Shaping a minibinder against phenol hydroxylase P5 protein

The target is the phenol hydroxylase P5 protein from Mycobacteriaceae, or possibly one domain of it. All structures and effects on binding described here are computed predictions, and none comes from an experiment.

Target sequence: MLADKHSITVEPSGIELEVHDGETIMGAALRAGYRWPSLCGGDGTCSICWVEVLSGGRRLSEAGPAERDTLELVPALVRRTRVVRLACQARVQGDVRVRKTGVKPRTSGVSEAPD

Starting design: SFKELLKDPEFLRILRRYIMRLMRQIWREKGEYEDEDAIEEFREHLQEATGRQLIRHKRVLEKRLRKVRAAKRAAANQ

Folding the sequences together gives this model.
Amino acid sequence: MLADKHSITVEPSGIELEVHDGETIMGAALRAGYRWPSLCGGDGTCSICWVEVLSGGRRLSEAGPAERDTLELVPALVRRTRVVRLACQARVQGDVRVRKTGVKPRTSGVSEAPD
Amino acid sequence: SFKELLKDPEFLRILRRYIMRLMRQIWREKGEYEDEDAIEEFREHLQEATGRQLIRHKRVLEKRLRKVRAAKRAAANQ
Repeated sequence: MLADKHSITVEPSGIELEVHDGETIMGAALRAGYRWPSLCGGDGTCSICWVEVLSGGRRLSEAGPAERDTLELVPALVRRTRVVRLACQARVQGDVRVRKTGVKPRTSGVSEAPD
Repeated sequence: SFKELLKDPEFLRILRRYIMRLMRQIWREKGEYEDEDAIEEFREHLQEATGRQLIRHKRVLEKRLRKVRAAKRAAANQ
């Protein structure tokens, strides 16, 4: 009953996100009012939303061919030594911990971008 | 040749700078906040990218910019 929710922990910010069924990592963050660095609008063709998976990689949906192709834009050393996914494509199926900088509250209104 | 150009440090530096301008332009044209942390992360990423990867970044972002502009035109026609 109460055990159906999953969580995403985002390092280094320490943000914790609740995940609704079928949500991608980025989708959960956006719904919760955070912004996630992305240029492609979530269609999986740019690598900007990429994320290092620190734990729980086997609790993410399997990467499809398009995601795997786009992940080749991540430097080879990183791909060989880290578990990397596109946050806009990886659906969360259990608790995960990830590393991504630039995840911030969308409504913070920080002064460095007054435009 | 194009292969030799992709190994030229000066060309690659220019290409990385152009790609960074595309990133900012896409956000600016979408009316989105230009996130300096994400910009710095991407800049670091591009420093490690091969010439071929840089060309792919360029092509992907140019296509994205065209899509952003097309969406703006479609919205303006409603």

The starting design is a helical minibinder of 78 residues. Its second helix sets M23, I26 and W27 against L39 in a target loop. The binder loop that follows and the beginning of the third helix offer the acidic D35, D37 and E41 to target K104 and K100. Further along that helix, binder F42 meets target I48, and binder H45 lies against target W50 and P75. The fourth helix runs from target D69 and L73 past C46 to L39, C40 and D43. Each step makes one or more replacements in the current lead, the best binder design so far.

1. The first step combines Y33F, A38V and E41K. Binder Y33 rests against target R35 and E112, binder A38 touches target P37, and binder E41 forms a salt bridge with target K100 and a hydrogen bond to T101. The variant scores far below the starting design, which stays the lead, and it cannot be placed on the target with confidence. Repulsion between the new lysine and target K100 is plausible, but any of the replacements could contribute.

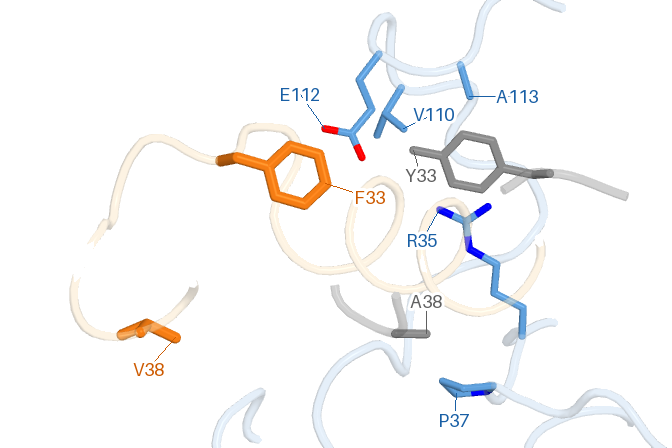
Y33F and A38V, laid onto the earlier design's pose, with old side chains in gray, new ones in orange, and target R35, P37, V110, E112 and A113 in blue. The close-ups each come from a single predicted structure, whose polar contacts are dashed; a bond that most other predictions lack is treated as absent in the text.

2. D35N turns a binder loop aspartate, which pairs with target K104, into its amide. This design scores far above the start and becomes the current lead. N35 lies against target G102 and hydrogen-bonds to its backbone, while binder D37 gains contact with target T101 and G102. Asparagine can donate a hydrogen bond where a carboxylate cannot, which may seat the loop better.

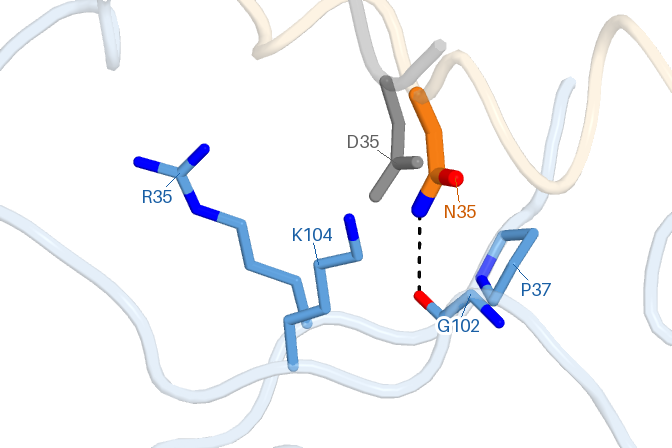
D35N beside target R35, P37, G102 and K104.

3. K30R exchanges one basic side chain for another at a second-helix position with no consistent target contact. The result scores level with the current lead, so lysine stays. Arginine finds no lasting partner either, which probably explains the indifference.

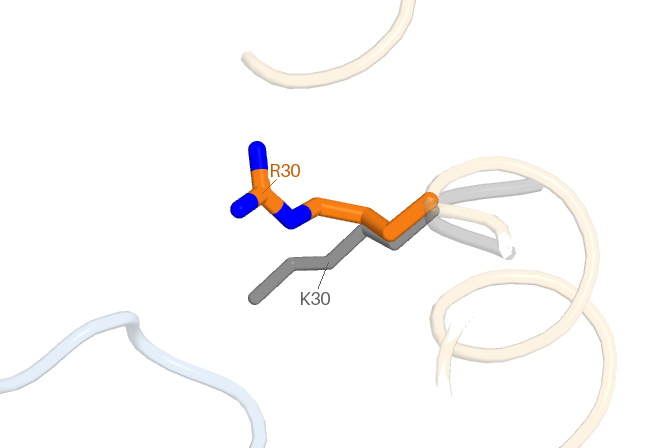
K30R, with no target residue near enough to be drawn.

4. In the third helix, F42W enlarges a ring that sits against target I48. The variant scores far below the current lead and is dropped. Tryptophan still touches target I48 and also reaches S47, so lost contact is not the explanation. The site may be too tight to hold an indole comfortably.

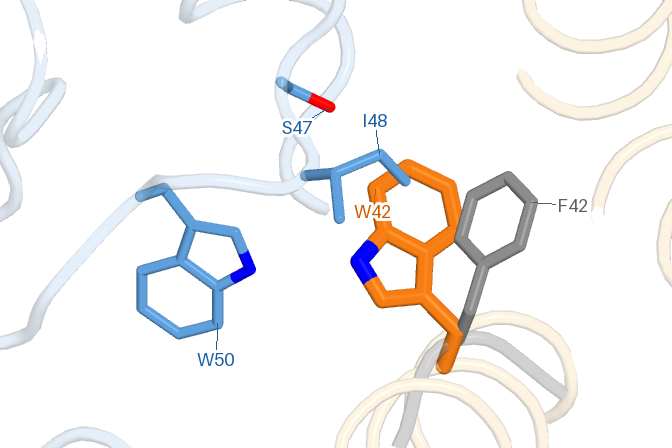
F42W with target S47, I48 and W50.

5. W27H replaces the second-helix tryptophan that covers target L39 and hydrogen-bonds to the backbone of target S38. With histidine the design scores far below the current lead, and W27 is retained. No reliable binding arrangement is predicted. The smaller ring probably cannot supply both the nonpolar surface and the well-placed hydrogen bond of the indole.

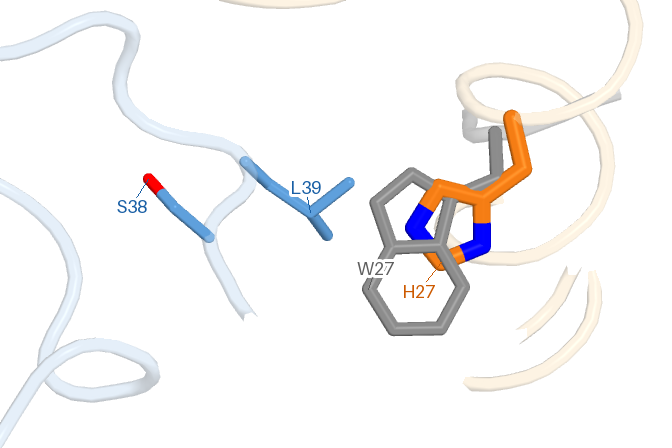
W27H next to target S38 and L39.

6. This step joins I26M, V60N and K67H. Binder I26 touches target L39, binder V60 meets target T45 and C46, and binder K67 only grazes target D43. The set scores below the current lead and is not kept. M26 still reaches target L39, N60 hydrogen-bonds to the backbone of target T45, and H67 has no regular partner. Binder M23 also loses target I48. Poorer nonpolar packing may be the cost, though no single replacement can be blamed.

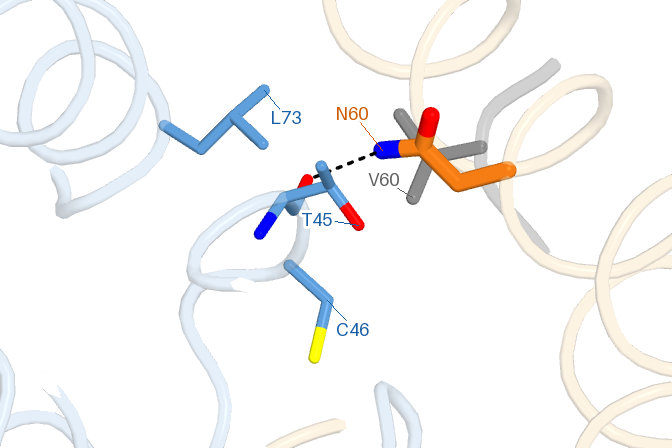
V60N with target T45, C46 and L73.

7. Y33Q, D37H and V60Y are made together. Binder Y33 lies against target R35, binder D37 touches target T101 and G102 and pairs with K104, and binder V60 contacts target T45 and C46. The combination scores far below the current lead and is discarded. Its position on the target is too uncertain for contacts to be read. The missing charge at 37 and the extra bulk at 60 are both possible causes.

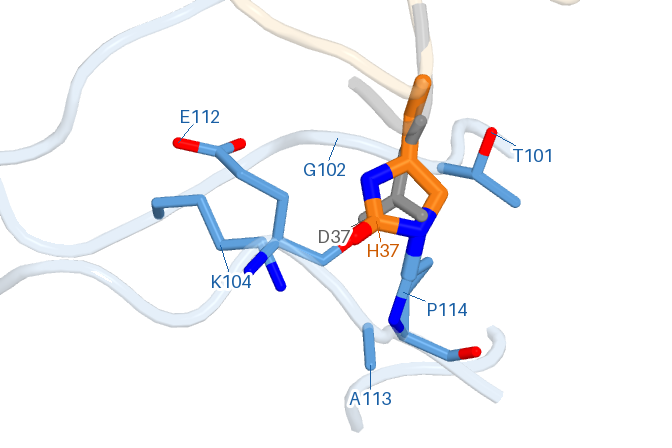
D37H with nearby target residues, including T101, G102 and K104.

8. N35M puts methionine in place of the binder asparagine that bonds to the backbone of target G102. It scores far below the current lead, which keeps N35. The binder shifts, M35 settles against target R35, and binder D37 loses its contact with target T101 and G102. Methionine cannot reproduce the amide's hydrogen bond, which seems to hold this loop in register.

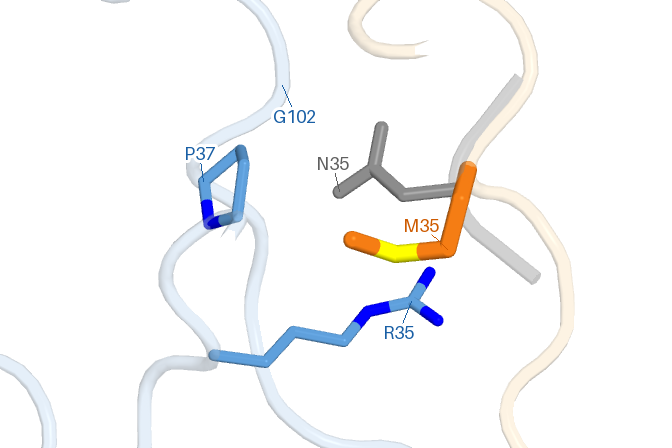
N35M among target R35, P37 and G102.

9. E48L changes a third-helix glutamate that leans on target P75. The design scores above the current lead and takes its place. Leucine touches the same proline, so the likely gain is a better chemical match: a nonpolar ring is now met by a hydrocarbon side chain with no charge to keep solvated.

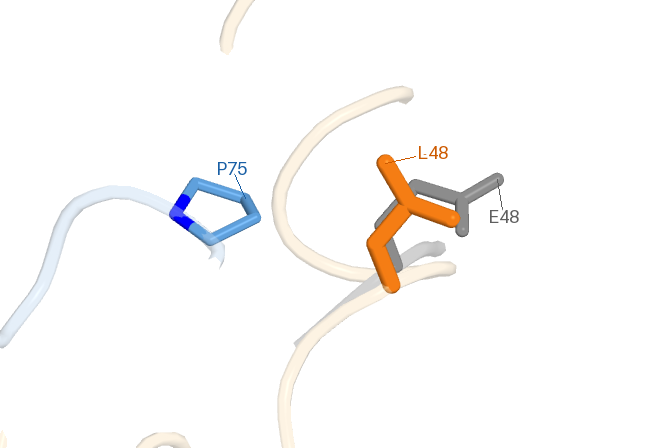
E48L beside target P75.

10. About a turn away, H45L replaces the binder histidine lying against target W50 and P75. This scores about level with the current lead and is not adopted at this step. Leucine keeps the same partners, and binder Q53 gains a hydrogen bond to the backbone of target V74. The position appears to need packing more than the polarity of an imidazole.

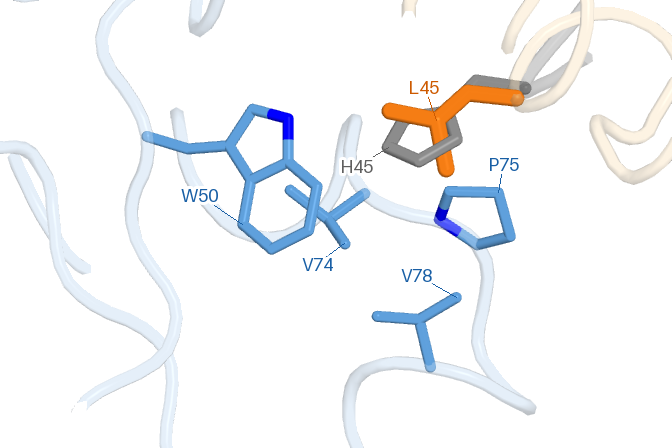
H45L with target W50, V74, P75 and V78.

11. In the fourth helix, H57K alters a residue that rests on target L73. The lysine variant scores far below the current lead and is set aside. K57 hydrogen-bonds to the backbone of target L73 in place of that packing, and binder Y33 no longer lies against target R35. A compact ring probably covers the leucine better than a flexible, charged chain.

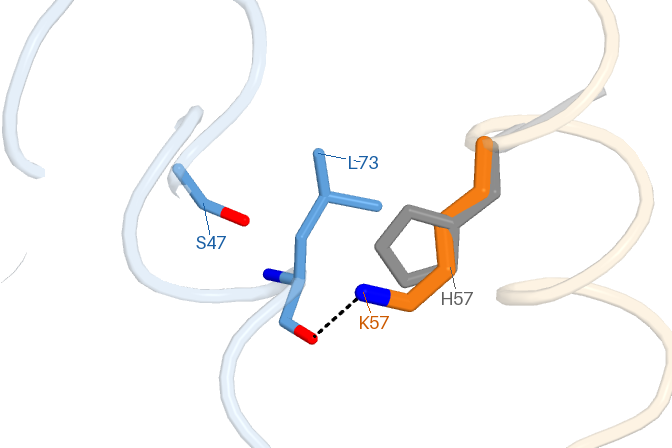
H57K near target S47 and L73.

12. Y33E, H45L and R64E come as a set. Binder Y33 touches target R35 and hydrogen-bonds to K104, binder H45 meets target W50 and P75, and binder R64 lies along target L39 and C40, bonding to the L39 backbone. The variant scores above the current lead, and all three replacements are carried forward. E33 makes a backbone hydrogen bond with target R35, L45 keeps the histidine's partners, and E64 touches target C40, close to the like charge of target D43. Binder K30 now bonds to the target L39 backbone, and binder E41 leaves target W50 for added contact with K100 and T101. Since H45L alone changes little, the gain probably involves position 33 or 64, perhaps through these rearranged neighbours.

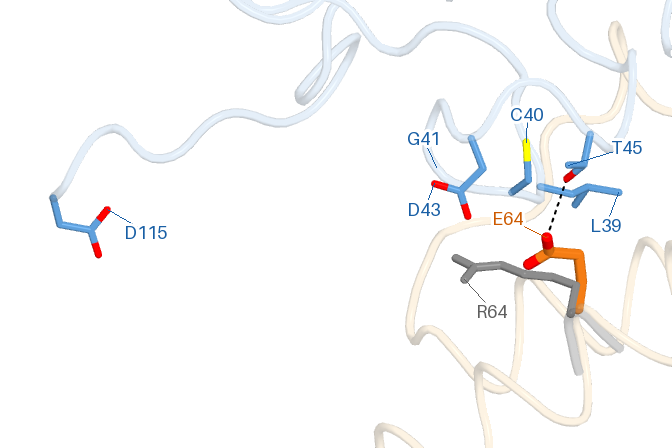
R64E with target residues including L39, C40, G41, D43 and T45.

13. N35Y puts an aromatic ring where the binder's amide touches target G102 and bonds to its backbone. The result scores far below the current lead and is rejected. Tyrosine lies instead against target R35, W36 and P37, and binder D37 loses its salt bridge to target K104. As with methionine, new packing apparently fails to compensate for the lost bond to G102.

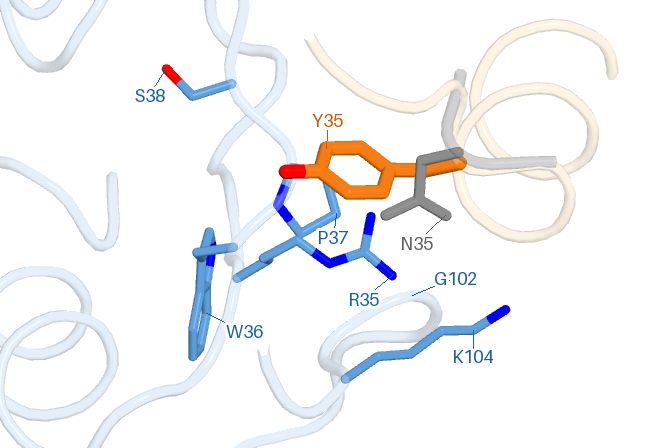
N35Y with target R35, W36, P37, S38, G102 and K104.

14. This step makes D37L, E64W and K67T. Binder D37 touches target T101 and pairs with K104, binder E64 contacts target C40, and binder K67 pairs with target D43. Together they score below the current lead, which is unchanged. L37 touches target G102, W64 meets target C40 and D43 and hydrogen-bonds to T45, and T67 has no persistent contact. The lost salt bridges may outweigh what tryptophan adds, although the effects cannot be separated.

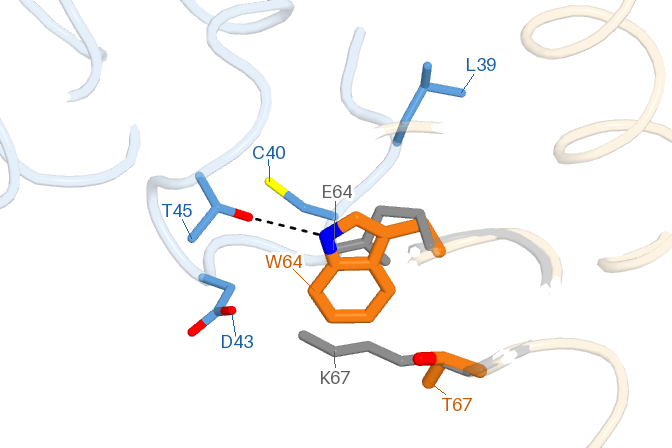
E64W and K67T beside target L39, C40, D43 and T45.

15. E41Y replaces the third-helix glutamate that pairs with target K100 and hydrogen-bonds to target T101. Tyrosine scores far below the current lead, so glutamate remains. The ring lies against target W50 without those polar links, and binder L45 loses target P75. This suggests that the site favors a carboxylate, in keeping with the result of the set containing E41K.

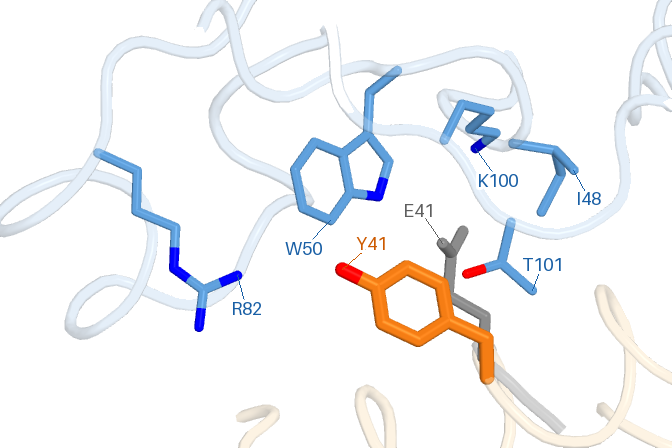
E41Y with target I48, W50, R82, K100 and T101.

16. L61I moves the branch point of a fourth-helix side chain that touches target L39. The variant scores roughly level with the current lead, and leucine is kept. Isoleucine also reaches target L39, while binder E41 gains contact with target W50 and binder K30 loses its bond to the target backbone. Either aliphatic shape seems adequate here.

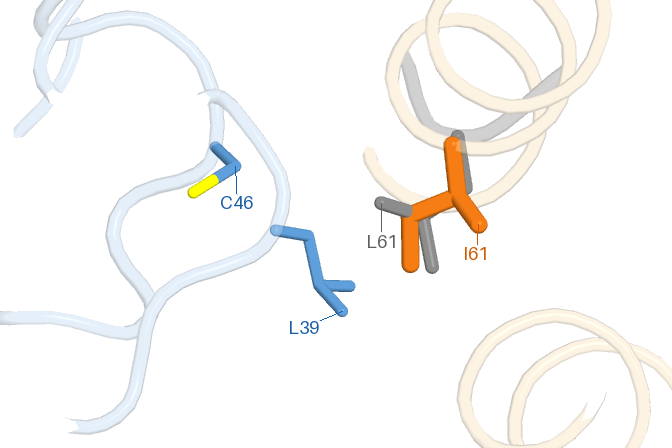
L61I near target L39 and C46.

The best design overall is the one from step 12, carrying Y33E, D35N, H45L, E48L and R64E. It scores far above the starting design, and its interface is predicted with confidence.

Final design: SFKELLKDPEFLRILRRYIMRLMRQIWREKGEEENEDAIEEFRELLQLATGRQLIRHKRVLEKELRKVRAAKRAAANQ

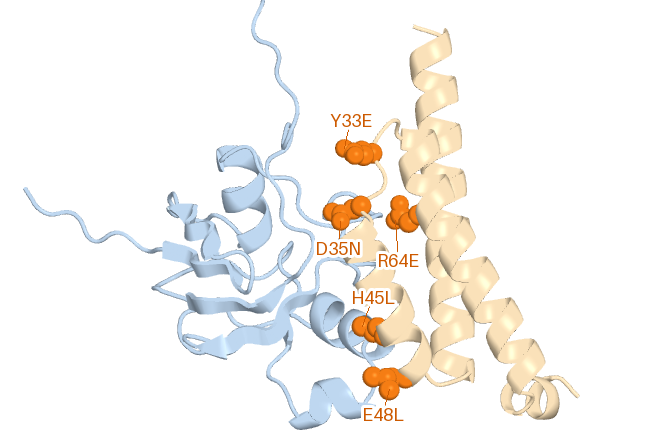
The whole final complex, with the target in pale blue, the binder in pale orange and the side chains that differ from the start as orange spheres.

Against this target, the predictions favor nonpolar cover for target L39 and I48, supplied by binder M23, I26, W27, F42 and L61. Ring size appears to matter: tryptophan is preferred to histidine at 27, and phenylalanine to tryptophan at 42, whereas 61 accepts leucine or isoleucine. Around target P75, leucine is favored over glutamate at binder position 48, and either leucine or histidine serves at 45. Against target L73, histidine at binder position 57 is much preferred to lysine.

Along the target stretch from K100 to K104, the predictions favor specific polar partners. The clearest are asparagine at binder position 35 for the G102 backbone and glutamate at binder position 41 for K100 and T101. Binder D37 and K67 also form salt bridges that seem worth keeping, though the evidence for them, as for E33 and E64, comes only from combined replacements. The main thing to avoid is trading these polar links for bulky or nonpolar side chains, which can find new contacts and still lower predicted binding.